# Nanobody variants against a bacterial PTS EIIA type-2 domain protein

The starting design was a nanobody that sat against a bacterial PTS EIIA type-2 domain-containing protein through CDR2, CDR3 and part of its framework. All structures and binding effects described here were computed, not measured in a laboratory.

Target sequence: MEVKDIVDIDTIKTNMNVKSKEEAIQKLAEVLLANEYITDVEAFLKDIYAREAVGQTGIGNYIAIPHGNSDAVQKVGVAIGITEQEIPWETLDGKGVKGIILFVVPKQNDGSKQHLKLLSLFARKLGNDEVVEKMLMAKNAEDVKAALI

Starting nanobody: EVQLLESGGGLVQPGGSLRLSCAASGFTFSGSAMSWVRQAPGKGPEWVSGIMVEIGVGYYARSVKGRFTISRDNSKNTLYLQMNSLRAEDTAVYYCARAKPGRRRGSIVVRFDYRGQGTLVTVSS

Backbone model:
Amino acid sequence: MEVKDIVDIDTIKTNMNVKSKEEAIQKLAEVLLANEYITDVEAFLKDIYAREAVGQTGIGNYIAIPHGNSDAVQKVGVAIGITEQEIPWETLDGKGVKGIILFVVPKQNDGSKQHLKLLSLFARKLGNDEVVEKMLMAKNAEDVKAALI
Amino acid sequence: EVQLLESGGGLVQPGGSLRLSCAASGFTFSGSAMSWVRQAPGKGPEWVSGIMVEIGVGYYARSVKGRFTISRDNSKNTLYLQMNSLRAEDTAVYYCARAKPGRRRGSIVVRFDYRGQGTLVTVSS
Repeated sequence: MEVKDIVDIDTIKTNMNVKSKEEAIQKLAEVLLANEYITDVEAFLKDIYAREAVGQTGIGNYIAIPHGNSDAVQKVGVAIGITEQEIPWETLDGKGVKGIILFVVPKQNDGSKQHLKLLSLFARKLGNDEVVEKMLMAKNAEDVKAALI
Repeated sequence: EVQLLESGGGLVQPGGSLRLSCAASGFTFSGSAMSWVRQAPGKGPEWVSGIMVEIGVGYYARSVKGRFTISRDNSKNTLYLQMNSLRAEDTAVYYCARAKPGRRRGSIVVRFDYRGQGTLVTVSS
């Protein structure tokens, strides 16, 4: 499994005019519903926020990786949002967020650990300052994907 | 009660290395995101590095990236910071911390939860 196999330009939004974490996650979940990644926005968001309550998903350098296993998921993927302005988010470095990678992973109770593998692929990429800079400066979905592959 | 006990600081020459440790108790260590924060004399706290709950990938302030490595051992409830290629500007008291979500007037704020006395790192030429 590689980043290029799960990044879908149809679930990438640039220039998002949002003011809060909640607004950003809501809009990305609606994109996922429209593209048949999830069946139920409210159920999906409940699972995302259950994970948010455990600890931060902001990894620093203006990036957040909200995630959570959900029965609402139909296929594995991500939604990616680049915001017009920095928004508040719980982060490791105490800064806000401009880039959001919302993970779409079904519930698994066995040893597959698919969400950890997916999360690790992106987490390693997002530790690279040049990758983050390119992604945050991108003006369209194709350039966002190109920064990550 | 929550305790965070930092150790491993000391005096070192520029270019040297130190390994900091943080022994944690009184909470579920494996379920907490952890950070290293440092405070140089006369300055405010500066976030240095953090590590997520589910994965062992570390994240770093630009000033330390490539030189410092954060890690955790959940079986020993211990957080580590390997510091290589130390510079005079790395001189500070280093604290380990939990980052806990908080709210202030409807806004989300991150508060670093310091519990230890920190460990002093002095880098002098």

Residues are numbered sequentially along each chain, without an antibody scheme. The binder's W47, M52 and F112 gathered around L92 in a target loop, while I55, V57 and Y59 lay along the target helix bearing L119, A123 and G127. Binder E54 formed a salt bridge with target R51, and binder R62 and K65 both paired with target D129. CDR3 met the target's Q56 and its loop from W89 to L92.

Each mutant was compared with the parent sequence, meaning the best design up to that point.

## 1. A99Y

In CDR3, A99 hydrogen-bonded through its backbone to target Q56. Swapping it for tyrosine left predicted binding about the same, and the parent sequence stayed. The ring lay against target Q56, E90 and T91, but the hydrogen bond disappeared, as did binder V110's contact with E90. The gains and losses may have cancelled.

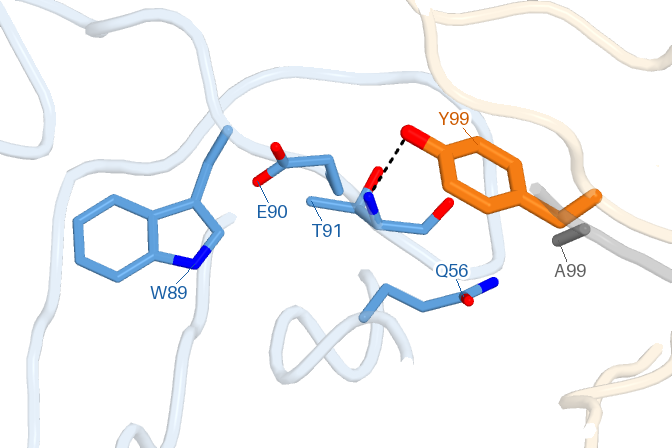
A99Y, with the old side chain in gray, the new one in orange, and target Q56, W89, E90 and T91 in blue. In every panel, a dashed line is a polar contact in that particular model; the text goes by what most predictions agree on, which may be fewer bonds.

## 2. I51F+M52H

Both swaps fell in CDR2, where I51 grazed target L92 and M52 rested on target T57, I59 and L92. The pair was predicted to diminish binding and was dropped. F51 found no lasting contact, and H52 traded the methionine's packing for a hydrogen bond to the backbone of target Q56. Binder V57 also left target A123, and binder A99 lost its bond to Q56. Lost hydrophobic packing is a plausible cause, though neither swap was tested alone.

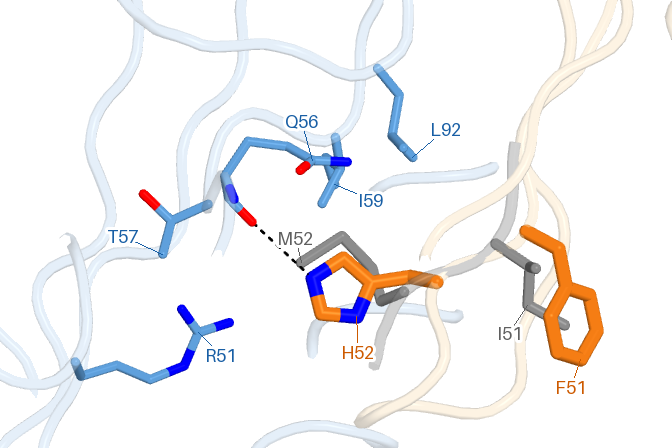
I51F+M52H with target R51, Q56, T57, I59 and L92.

## 3. A99H

Histidine replaced A99, the CDR3 residue whose backbone bonded to target Q56. This swap was predicted to boost binding, and the mutant became the parent sequence. H99 packed against target Q56 and L92, and binder K100 now supplied a backbone bond to Q56, although binder P101 left target E90. Histidine may have fitted better than tyrosine because it reached L92 while leaving Q56 a hydrogen-bond partner.

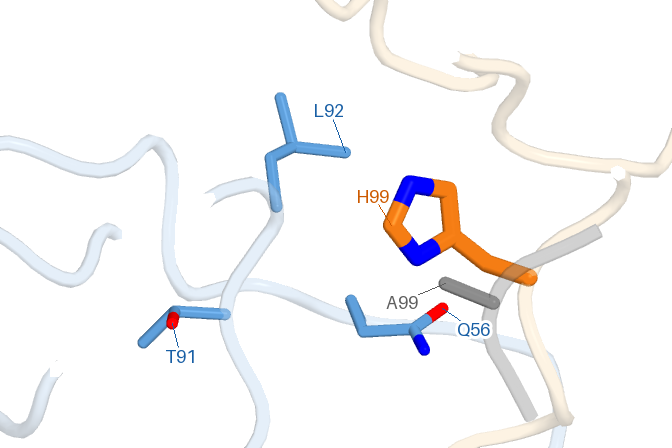
A99H with target Q56, T91 and L92.

## 4. R104Y

Further along CDR3, R104, which leaned on target Y49, became tyrosine. Predicted binding hardly moved, so the swap was not kept. Y104 had no consistent partner, and binder K100 lost its bond to target Q56. Neither lost contact appeared essential.

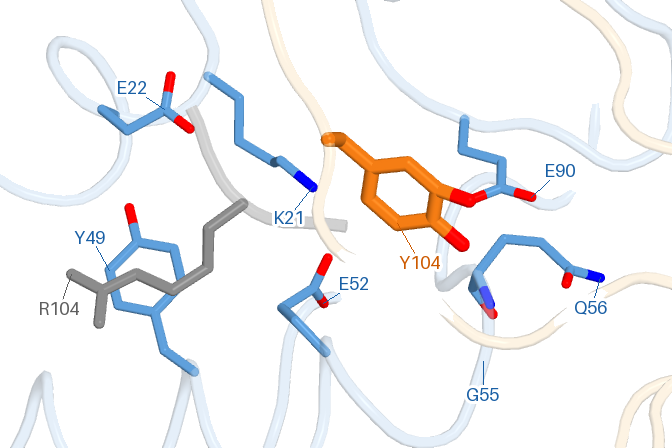
R104Y with target K21, E22, Y49, E52, G55, Q56 and E90.

## 5. A33L

This mutant put leucine in CDR1 in place of A33, which only brushed target Q56 and L92. It was predicted to diminish binding sharply and was discarded. L33 pressed on target G55 and Q56, while binder K100 lost its bond to Q56. Binder Y59 lost both its bond to the backbone of target A123 and its contact with G127. Leucine was probably too bulky here, disturbing even distant contacts.

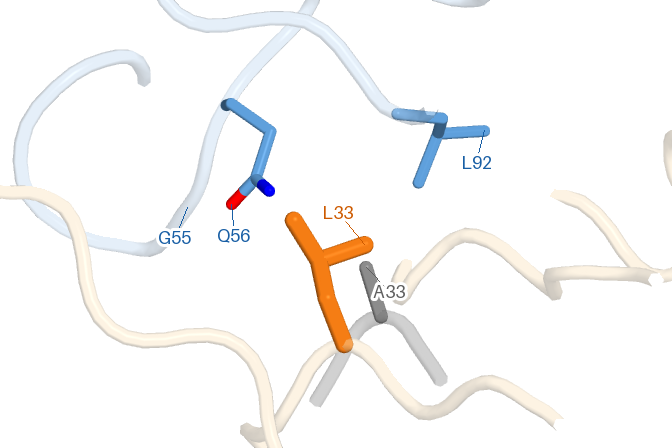
A33L with target G55, Q56 and L92.

## 6. G50D

G50 in CDR2, in faint contact with target L92, was changed to aspartate. Predicted binding diminished greatly, and glycine stayed. D50 packed against L92 and the pose shifted. Binder I55 and V110 gained contacts, but W47 lost its hydrogen bond to the L92 backbone, M52 left target I59, and Y59 left target G127. A side chain here probably crowded L92, and placing a charge against a leucine may have added to the cost.

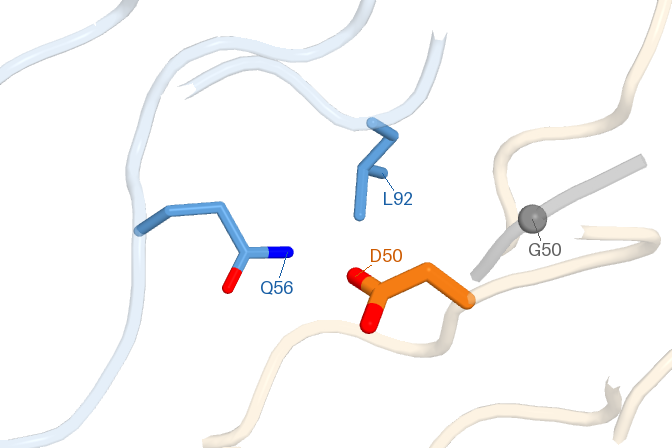
G50D with target Q56 and L92.

## 7. E54Y+G102Y

Tyrosines replaced CDR2's E54, which paired with target R51 and hydrogen-bonded to H67, and CDR3's G102, which skimmed target E52 through Q56 and E90. Together they were predicted to diminish binding, so neither was retained. Y54 lay against R51 without the salt bridge or the H67 bond, and Y102 made no stable contact. Binder K100 also lost its bond to Q56. Removing a carboxylate suited to arginine and histidine likely hurt, but the glycine swap could have contributed.

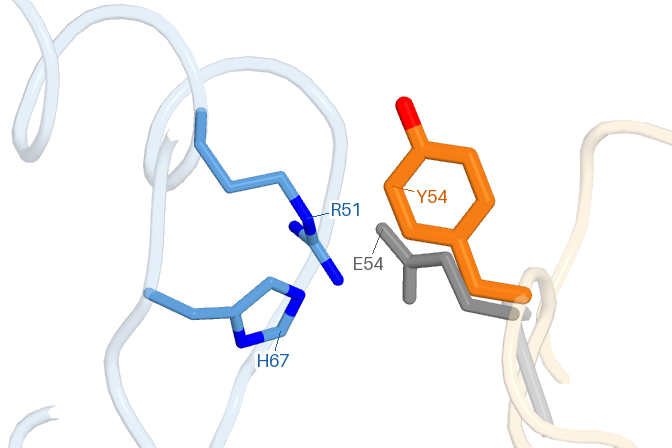
E54Y with target R51 and H67.

## 8. A33T+R103Y

Threonine replaced A33, at the edge of target Q56 and L92, and tyrosine replaced CDR3's R103, which rested on target E90 and bonded through its backbone to K21 and E90. The combination was predicted to boost binding, and both swaps entered the parent sequence. T33 touched target G55, Q56 and L92 only lightly, while Y103 packed against target Y49, E52 and E90. The ring's reach onto the helix may have helped, as may a modest filling of space by threonine, but their effects were not separated.

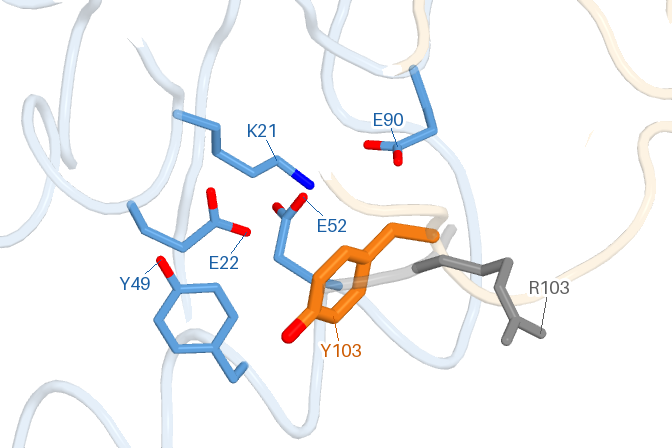
R103Y with target K21, E22, Y49, E52 and E90.

## 9. T33R

The new T33, in light contact with target G55, Q56 and L92, was swapped for arginine. This was predicted to diminish binding severely, and threonine remained. The mutant could not be placed reliably on the target, so no contacts explain the result. Taken with A33L, it suggested little room at this position.

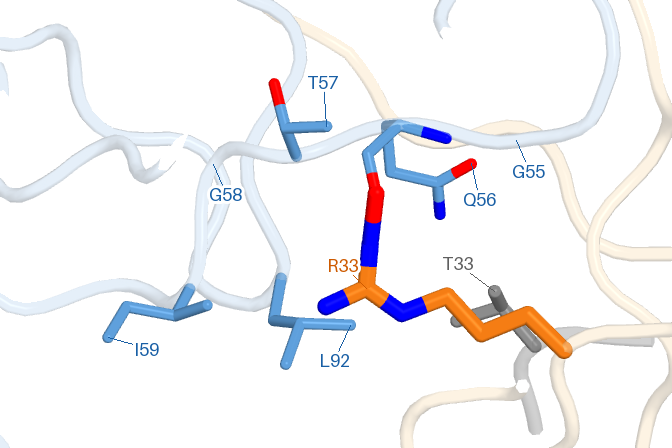
T33R with target G55, Q56, T57, G58, I59 and L92.

## 10. H99P

Proline took the place of H99, which sat against target Q56 and L92. Binding was predicted to diminish steeply, so the parent sequence kept histidine. P99 touched only Q56. Binder E54 stopped packing against target H67, V57 left target R124, and Y59 lost its bond to target A123. Proline restricts the backbone and lacks an amide hydrogen, so it may have distorted the base of CDR3.

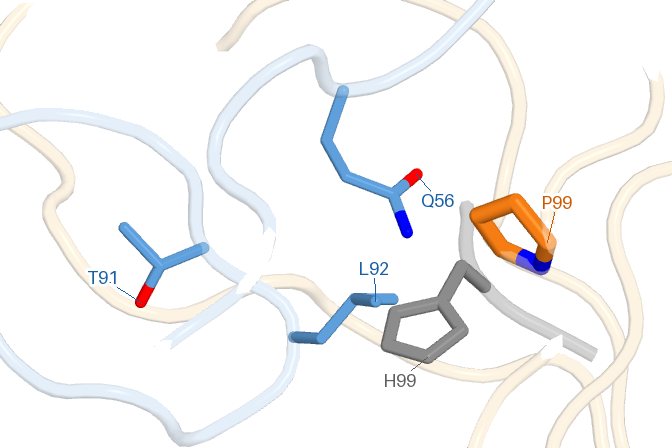
H99P with target Q56, T91 and L92.

## 11. G50A

Alanine added a methyl group at G50, just within reach of target L92. The mutant was predicted to diminish binding greatly and was set aside. A50 packed against L92, and binder H99 and V110 gained contacts. However, W47 lost its bond to L92 and its contact with target D93, and K65 stopped packing against target D129. Since alanine and aspartate both broke the W47 bond, lack of space seemed a likelier explanation than charge alone.

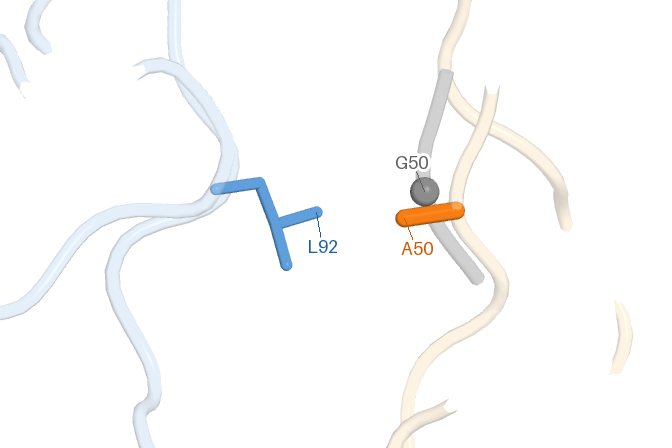
G50A with target L92.

## 12. R104K

R104, whose backbone by now hydrogen-bonded to target E90, became lysine. Predicted binding was essentially unchanged, and arginine stayed. K104 kept both the bond and the positive charge. With tyrosine also tolerated, the side chain here appeared to matter little.

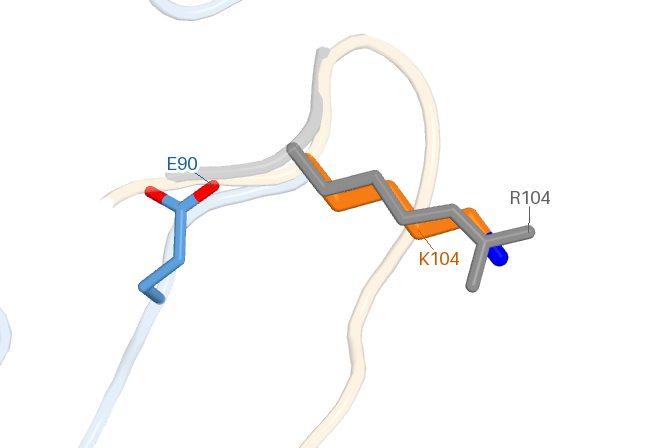
R104K with target E90.

## 13. V109D

Aspartate replaced V109, a CDR3 residue with no regular partner on the target. The swap was predicted to boost binding and was carried forward. D109 had no such partner either, but binder R111 now hydrogen-bonded to the backbone of target L92 and packed against D93 and G94. Binder Y103 released target E90. The benefit was probably indirect, with aspartate favoring a loop shape that brought R111 to the target.

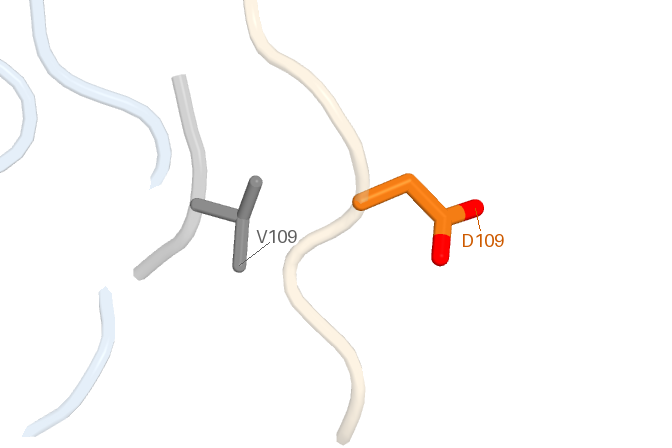
V109D, with the old binder laid onto the new pose and no target residue close enough to draw.

## 14. Y103S

Y103, resting on target Y49 and E52, was shortened to serine. Predicted binding held about level, leaving the parent sequence as it was. S103 only grazed target Q56, E90 and T91, and binder R111 left target D93, but binder R104 settled against target P88, W89 and E90. That rearrangement may have compensated for the missing ring.

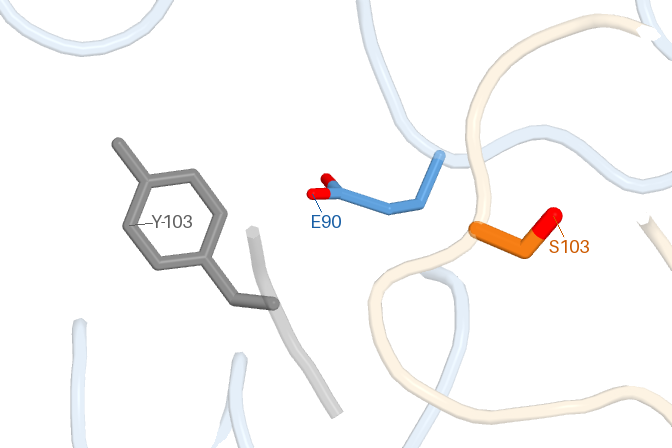
Y103S with target E90, the old binder laid onto the new pose.

## 15. G102H+Y103S

Serine again replaced Y103 and its ring against target Y49 and E52, now alongside histidine at G102, whose backbone bonded to that of target A53. This mutant was predicted to diminish binding and was not adopted. H102 gave up A53 for target Q56 and E90, and the backbones of binder S103 and S107 bonded to target K21 and E90, respectively. Binder R111 lost its hold on target L92, D93 and G94. Because Y103S alone was neutral, histidine was the likely cause, at least in this pairing, perhaps by reshaping CDR3.

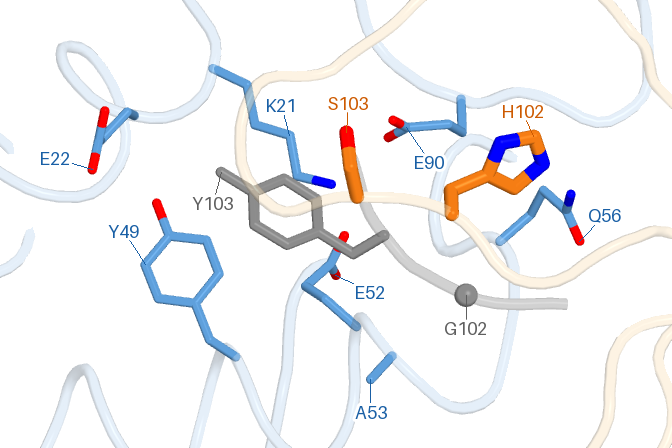
G102H+Y103S with target K21, E22, Y49, E52, A53, Q56 and E90.

## The best design

The highest-ranked variant carried A33T+A99H+R103Y+V109D. It was predicted to bind far better than the start, and its interface was modelled with confidence.

Final nanobody: EVQLLESGGGLVQPGGSLRLSCAASGFTFSGSTMSWVRQAPGKGPEWVSGIMVEIGVGYYARSVKGRFTISRDNSKNTLYLQMNSLRAEDTAVYYCARHKPGYRRGSIDVRFDYRGQGTLVTVSS

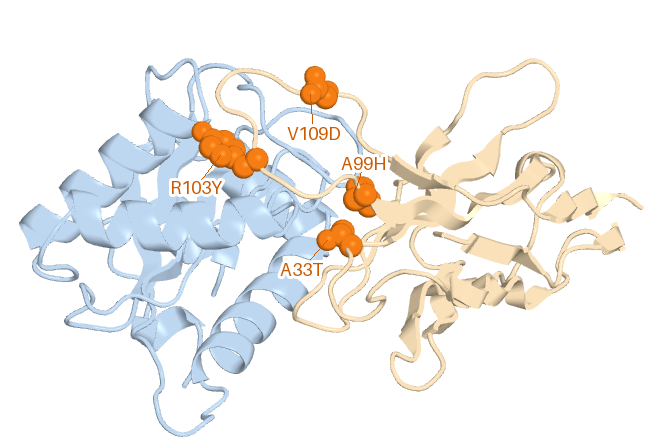
The final complex, with the target in pale blue, the binder in pale orange, and side chains that differ from the start as orange spheres.

## What this target wants from a binder

The predictions favored a close fit around target L92, with binder W47, Y59 and H99 packed against it and W47 and R111 bonded to its backbone. They favored histidine at binder position 99 and, apparently indirectly, aspartate at 109.

The best design also kept hydrophobic M52 against target I59 and I65, and binder I55, V57 and Y59 along the helix around target A123. Its charges were complementary: acidic E54 faced target R51 and H67, while basic R62 and K65 faced target D129. None of these binder residues was swapped alone, so the case for them rested mainly on modelled contacts.

The predictions most strongly disfavored adding a side chain at binder G50, placing leucine or arginine at 33, where small residues fitted, and putting proline at 99. Glycine looked safest at 102, although its replacements came only in paired swaps, while 103 and 104 tolerated some variety. New contacts alone were a poor guide, since every mutant seen to lose the bond from W47 or Y59 to the target backbone was predicted to bind far worse, whatever it gained.